User: A tryptophan sits in a loop beside a sheet and a helix on this target, a DUF4177 domain-containing protein from Larkinella. What suits that surface in a 64-residue minibinder?

Target: MMKILSTLFFLFVLTTNATAQLMVNRVDVNSLDVQYCQLVGEYRTWGTKAKVYIDYGQANFQRAAYWELRGIDSLGNYTKRFNTVMQAVNYVEKTGWEVVSFQIMQAPRRSYNRFIYLMRKKQRP

Starting binder: GPTVNVEELSPDQKRDLREIRRKARTGEIDDHGYFKELAEFGAKNATNESDRRQFEALARAAAS

Backbone model:
Amino acid sequence: MMKILSTLFFLFVLTTNATAQLMVNRVDVNSLDVQYCQLVGEYRTWGTKAKVYIDYGQANFQRAAYWELRGIDSLGNYTKRFNTVMQAVNYVEKTGWEVVSFQIMQAPRRSYNRFIYLMRKKQRP
Amino acid sequence: GPTVNVEELSPDQKRDLREIRRKARTGEIDDHGYFKELAEFGAKNATNESDRRQFEALARAAAS
């Protein structure tokens, strides 16, 4: 009885270490050998949902839309944008990243604010 | 723009930042309030005059 229970506990601990995916334009960033990424969040106008981008060092395509982070539903489809930048930061933290620094910018010729988070991949114990 | 280096914050400063994040997570403050409190935190804890002034300007913009 005790040996069986200890074995099940050990297996449970091993299986609970499964890494959540961090999907950016169909790429799982967590499957890449990268140590840092930059999360950029912005609101285009007051009261709109946040646009959030992840820069993990990917090739520069023409538009930042290829870097956009969106939620994923239970069917694996991308969903709507995050309600806030902090919601996105919390989401990314849950996938194994931590905030190293953050920066707040107001675009001089735009009516929106940009939040820039430097994220570092957590080291496993 | 002005920057907060989270790793250089004292334990008390980290506690203050966690409280702001907690309020945003629970909905106690909205995204406007979150922006305002982050800017105020940045101004209070700035490590140089330029960042302090920029955070203060951001906090004033959020209050309007």
């Amino acid at each position: 009885m005790m040996k069986i229970l200890s074995t099940l506990f050990f297996l449970f601990v091993l299986t609970t270490n499964a890494t959540a995916q961090l999907m950016v334009n169909r790429v799982d960033v967590n499957s890449l050998d990268v140590q840092y990424c930059q999360l950029v969040g912005e609101y285009r106008t007051w009261g709109t949902k946040a646009k959030v981008y992840i820069d993990y060092g990917q090739a520069n395509f023409q538009r930042a839309a290829y870097w956009e982070l969106r939620g994923i539903d239970s069917l694996g489809n991308y969903t709507k944008r995050f309600n806030t930048v902090m919601q996105a930061v919390n989401y990314v933290e849950k996938t194994g990243w931590e905030v190293v620094s953050f920066q707040i910018m107001q675009a001089p010729r735009r009516s929106y604010n940009r939040f820039i988070y430097l994220m570092r991949k957590k080291q496993r114990p | 723009g002005p920057t907060v280096n989270v790793e250089e914050l004292s334990p008390d400063q980290k506690r203050d930042l966690r409280e702001i994040r907690r309020k945003a997570r629970t909905g106690e403050i909205d995204d406007h309030g979150y922006f305002k409190e982050l800017a105020e935190f940045g101004a209070k804890n700035a490590t140089n005059e330029s960042d302090r002034r920029q955070f203060e300007a951001l906090a004033r913009a959020a209050a309007s």

Model: We can compare variants with the working design, the best so far. Every structure and binding outcome here is a computer prediction, not a measurement.

User: What does V4A+D31S+L38F do to the binder?

Model: It is predicted to impair binding. Neither it nor the starting design docks in a reliable way, so contacts cannot explain the difference.

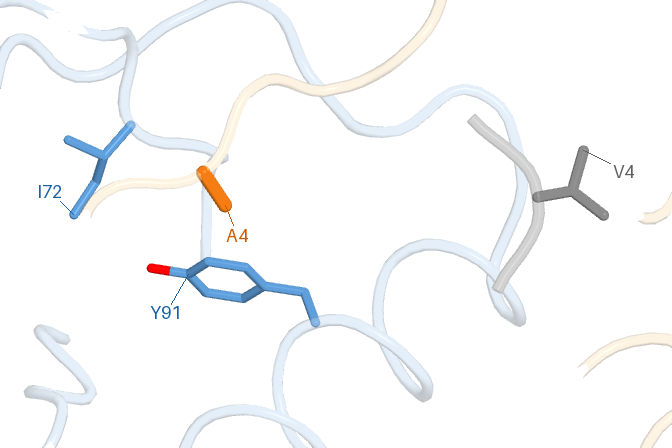
V4A near target I72 and Y91, old binder overlaid on the new pose, with old side chains gray, new ones orange and target residues blue. Dashes in these pictures mark polar contacts in a single prediction; the text counts only contacts that most of the models share.

User: And K14R+Y34D?

Model: Computed binding goes up sharply, and this becomes the working design. A well-defined pose appears, with D34 in the second helix hydrogen-bonding to target Y43 and the backbone of V85 and M86. Aspartate suits backbone amides near a helix's start, which may help anchor it. R14 makes no lasting target contact, though neither substitution is tested alone.

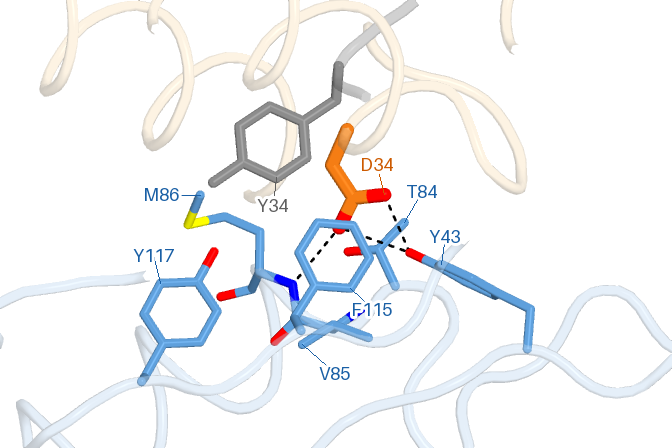
Y34D with target Y43, T84, V85 and M86.

User: What about F55Y+L58I, in the third helix?

Model: The modelled interaction gets much weaker, and the pose becomes uncertain. Both original side chains rest against target I104, a nonpolar contact that an added hydroxyl or altered branching could disturb.

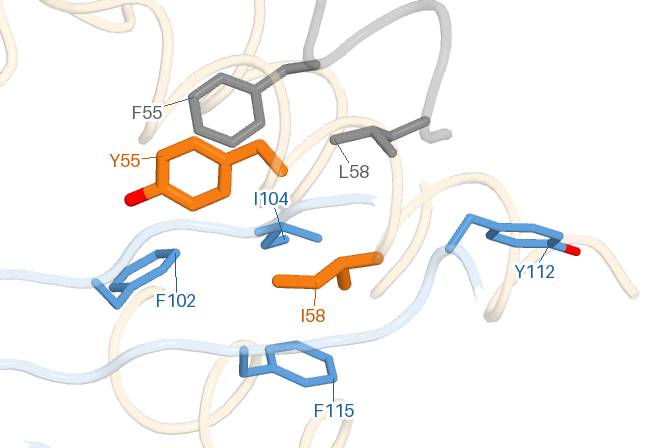
F55Y+L58I overlaid on the earlier pose, near target F102 and I104.

User: How does E7I+A61G fare?

Model: It scores far below the working design, with no dependable pose. Isoleucine cannot keep the salt bridge from binder E7 to target R120. A61 has no stable target contact, but glycine may loosen its helix.

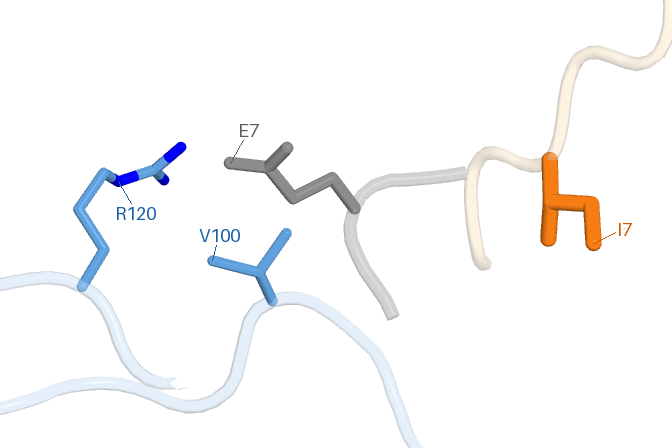
E7I overlaid on the earlier pose, near target V100 and R120.

User: D34L+F35V?

Model: This is expected to reduce affinity greatly, and the docking is unresolved. Leucine lacks the hydrogen-bonding side chain of D34, while valine offers less surface than F35 lays against target I104, N113 and F115.

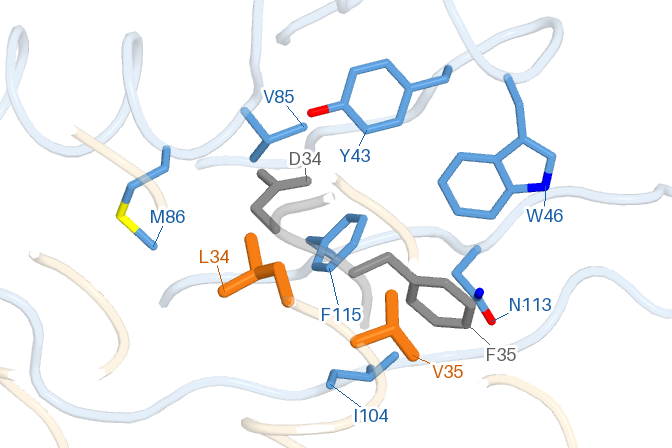
D34L+F35V with target Y43, M86, I104 and F115.

User: What happens with L17N+D30P+D34E?

Model: Computed binding drops steeply, leaving no trustworthy pose. Asparagine makes the L17 contact with target F102 polar, and the longer glutamate may miss the hydrogen bonds of D34. Proline also constrains a loop that grazes target T84.

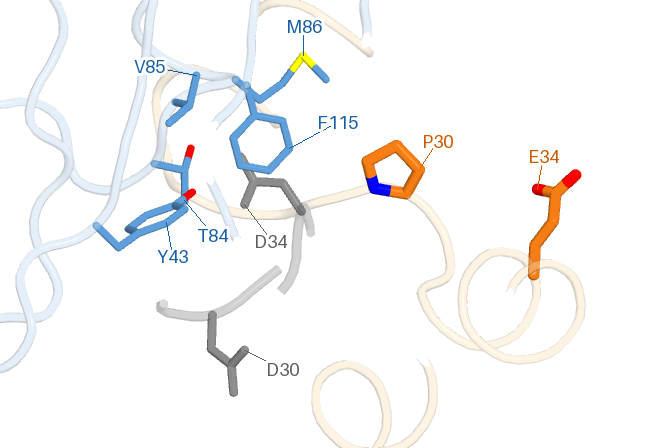
D30P and D34E overlaid on the earlier pose, near target Y43, T84 and M86.

User: And R21E+G33T+D34Y?

Model: The modelled interaction gets stronger, so this is the new working design, retaining R14. The restored Y34 lies against target V85, M86 and F115 and hydrogen-bonds to Y117, while binder D31 takes over the bond to target Y43. E21 stays against target M86 but gives up the arginine's links to N90 and E93, and T33 makes no persistent contact. Aromatic packing may help, but the starting design also has Y34, so tyrosine alone is not enough.

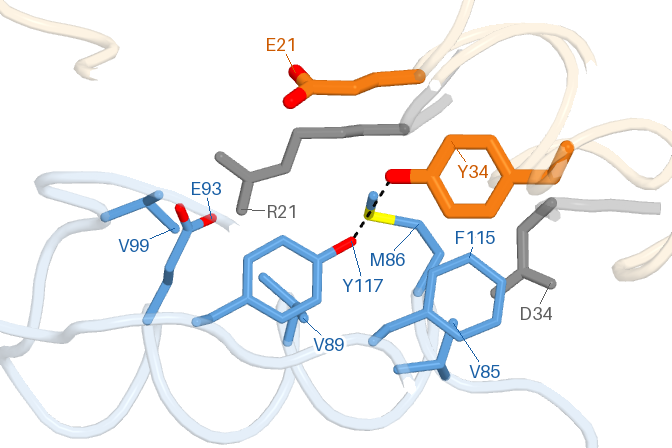
R21E and D34Y with target V85, M86, E93, F115 and Y117.

User: What does E7Q+A61E do?

Model: It is predicted to impair binding. Q7 keeps the contact with target V100 but loses the R120 salt bridge, which may outweigh relief from the nearby negative charge of target E98. Binder E61 only brushes target Q106 and R110.

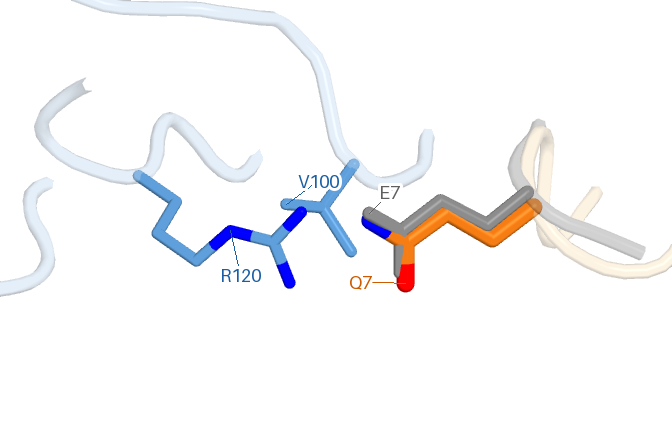
E7Q with target V100 and R120.

User: How about E21L+Y34E+F35Y?

Model: The variant scores far lower and has no settled pose. Glutamate brings charge to where Y34 covers target V85, M86 and F115, and the hydroxyl at 35 enters largely nonpolar surroundings. Either could hurt, as could changing E21 beside target M86.

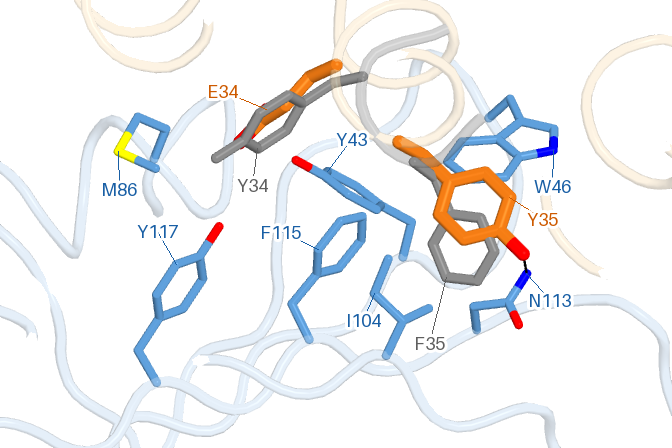
Y34E and F35Y with target W46, M86, F115 and Y117.

User: H32R+K36R?

Model: Computed binding is essentially unchanged, and the working design stays. Arginine lies against target W46 as histidine does, plausibly because both have flat groups that suit an aromatic ring. Neither residue at 36 holds a target contact.

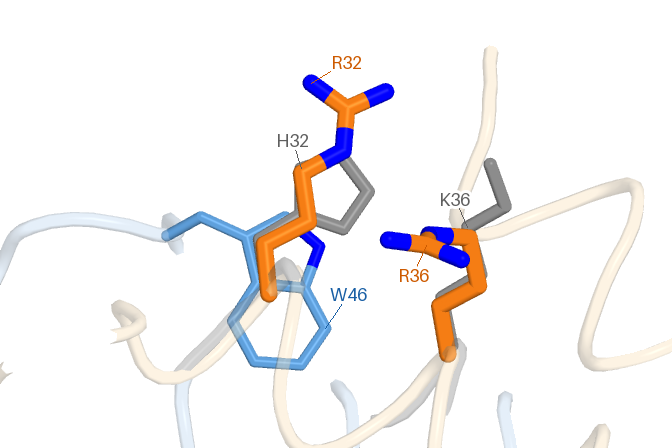
H32R+K36R with target W46.

User: What about E8Q+E21R+T33G?

Model: The modelled interaction weakens greatly. R21 regains its hydrogen bond to target N90 and salt bridge to E93, but binder D31, Y34 and L58 lose packing against target T84, V85 and M105, respectively. Positions 8 and 33 have no regular target contact, so any effect there is probably indirect. An extra salt bridge does not guarantee a better interface.

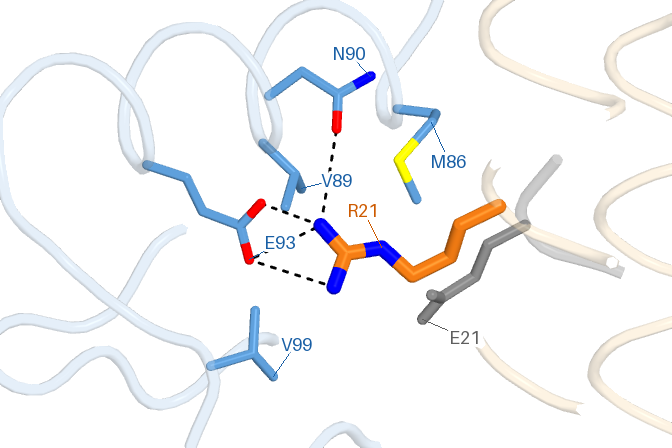
E21R with target M86, N90 and E93.

User: And E7Y+R25Q+L38I?

Model: A large loss of affinity is expected, with the pose in doubt. The substitutions remove the salt bridge to target R120, shorten the side chain reaching M86 and N90, and reshape the one against F102, I104 and F115. Their effects cannot be separated.

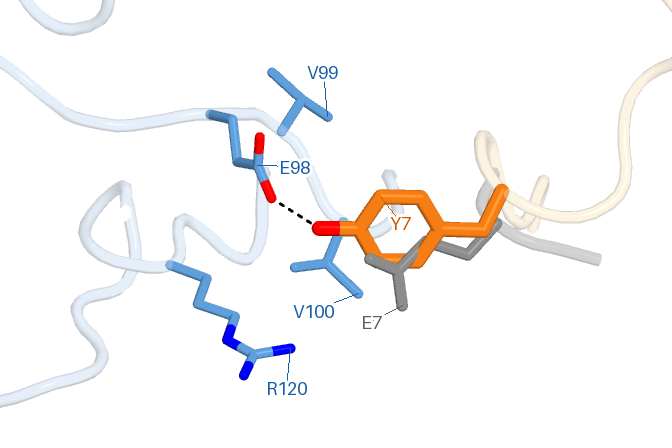
E7Y overlaid on the working design's site, with target E98, V100 and R120.

User: R25T+A39K?

Model: Binding is predicted to be badly impaired, and no clear pose emerges. Threonine is probably too short to copy R25, which lies along target M86 and hydrogen-bonds to N90. Lysine adds bulk and charge where A39 just reaches target I104.

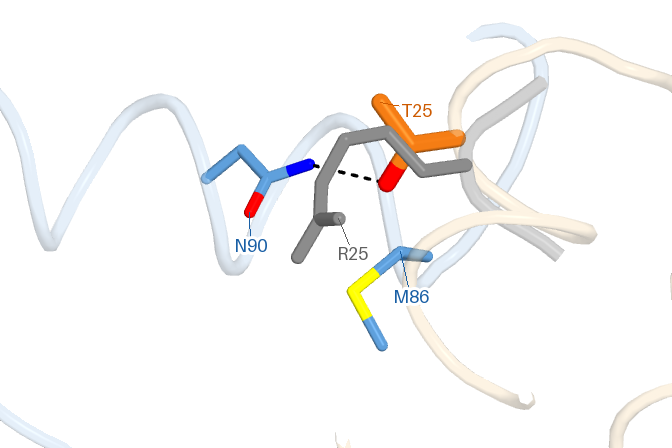
R25T with target M86 and N90.

User: How does F35A+L58M do?

Model: Computed binding falls a long way, and the placement is unreliable. Alanine removes the ring that sits among target W46, I104, M105 and F115, probably leaving a gap. Methionine also changes the shape presented to target I104, M105 and Q106.

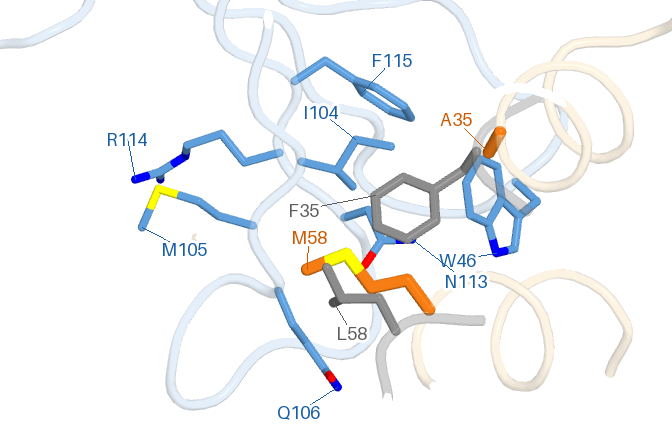
F35A+L58M with target W46, I104, M105 and F115.

User: What about S10T+E21K?

Model: It scores far below the working design, without a convincing pose. Lysine reverses the charge beside target M86, while binder S10 has no consistent target contact. Repulsion from the binder's own R25, one turn away, is possible, but the contacts do not settle it.

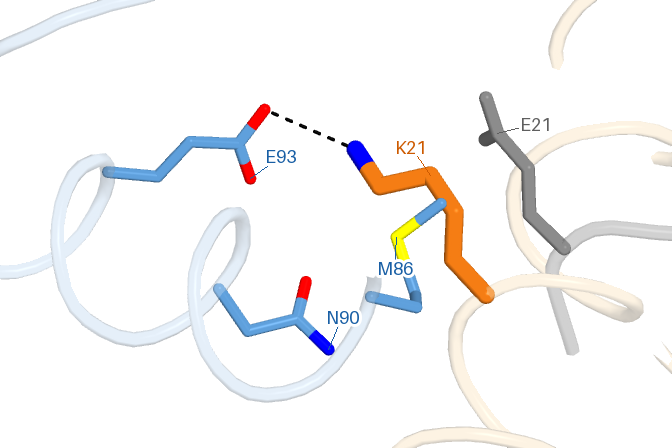
E21K with target M86, N90 and E93.

User: And G1H+R25I+F35W?

Model: The modelled interaction is much weaker. H1 gains packing on target Q103 and M105, but I25 loses M86 and the hydrogen bond to N90. The larger W35 keeps target W46 and F115, trading I104 and M105 for N113, which suggests a poorer fit. Binder D31 also switches its hydrogen bond from target Y43 to the G47 backbone.

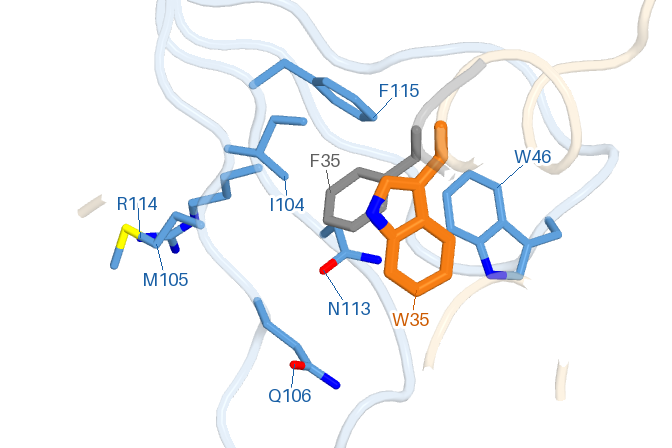
F35W with target W46, I104, N113 and F115.

User: G1L+L58Q?

Model: Predicted binding holds about level, so the working design is kept. L1 settles against target Q103 and M105. Q58 loses M105 and Q106 but still meets I104 and hydrogen-bonds to its backbone. Gains and losses may cancel.

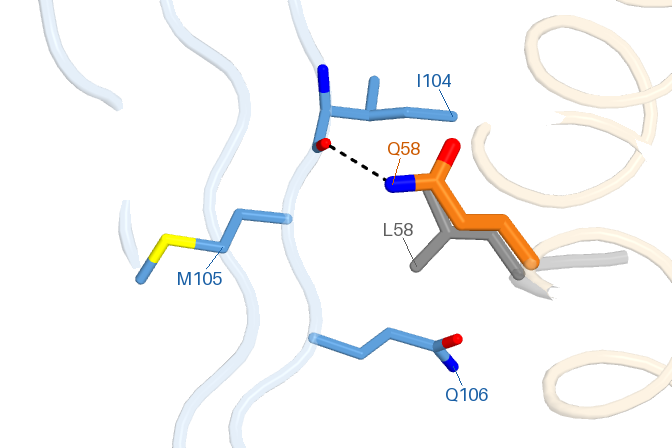
L58Q with target I104, M105 and Q106.

User: What does L17F+F35Y+A62I do?

Model: It is expected to reduce affinity substantially. F17 keeps target F102 and I62 skims W46, but Y35 leaves target I104 and M105 for Y43 and V85. Binder T3, V6 and Y34 also lose some packing, so the interface seems to shift unfavorably despite a new backbone bond from binder P2 to target I104.

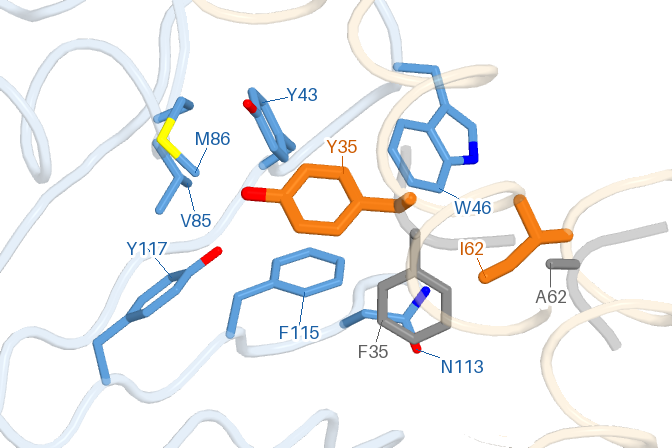
F35Y and A62I with target Y43, W46, V85 and F115.

User: And V4N+E21D?

Model: Computed binding goes down heavily, and the pose is no longer dependable. V4 packs against target F102 and pairs with its backbone, and asparagine is both more polar and less suited to a strand. Aspartate may also reach target M86 less well than E21.

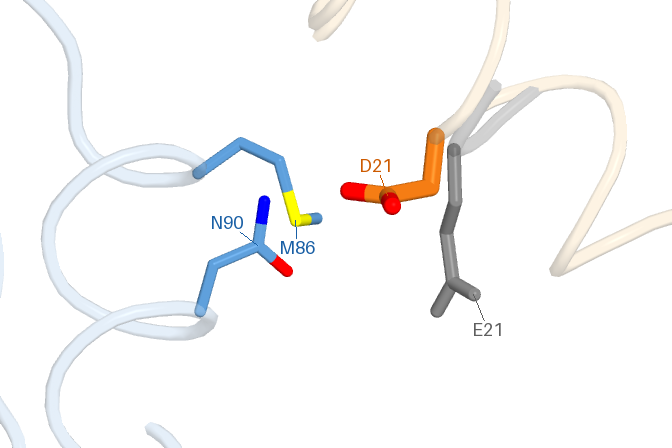
E21D overlaid on the earlier pose, near target M86 and N90.

User: Which design comes out best?

Model: The one from R21E+G33T+D34Y, which scores far above the start and has a confidently modelled interface. With Y34 restored, its net substitutions are K14R+R21E+G33T.

Final binder: GPTVNVEELSPDQRRDLREIERKARTGEIDDHTYFKELAEFGAKNATNESDRRQFEALARAAAS

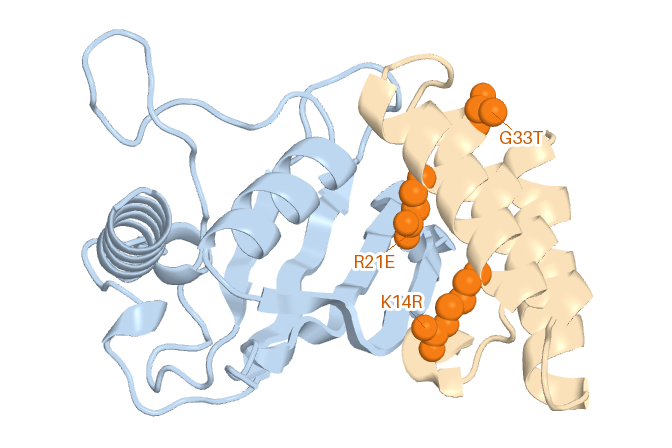
The final complex, with the target pale blue, the binder pale orange and side chains that differ from the start as orange spheres.

User: So what does this target want?

Model: The predictions favor a short strand along the target's sheet, with helices covering the neighboring nonpolar surface. Binder V4 and V6 pair with the backbone of target F102 and V100, and L17 adds packing on F102. Aromatic Y34 covers target V85, M86 and F115, while F35 fits among W46, I104, M105 and F115. Hydrophobic L38, F55 and L58 gather around target I104.

Around that core, the predictions favor an acid at 7 for target R120, aspartate at 31 for Y43, a long hydrogen-bond donor at 25 for N90, and glutamate at 21 beside M86. Binder positions 1, 32, 36 and 58 tolerate some change.

They argue against removing the charge at 7, shortening R25, putting a positive charge at 21 alongside Y34, or replacing F35 with a smaller, larger or more polar residue. Every variant combines substitutions, so these preferences for individual positions remain inferences.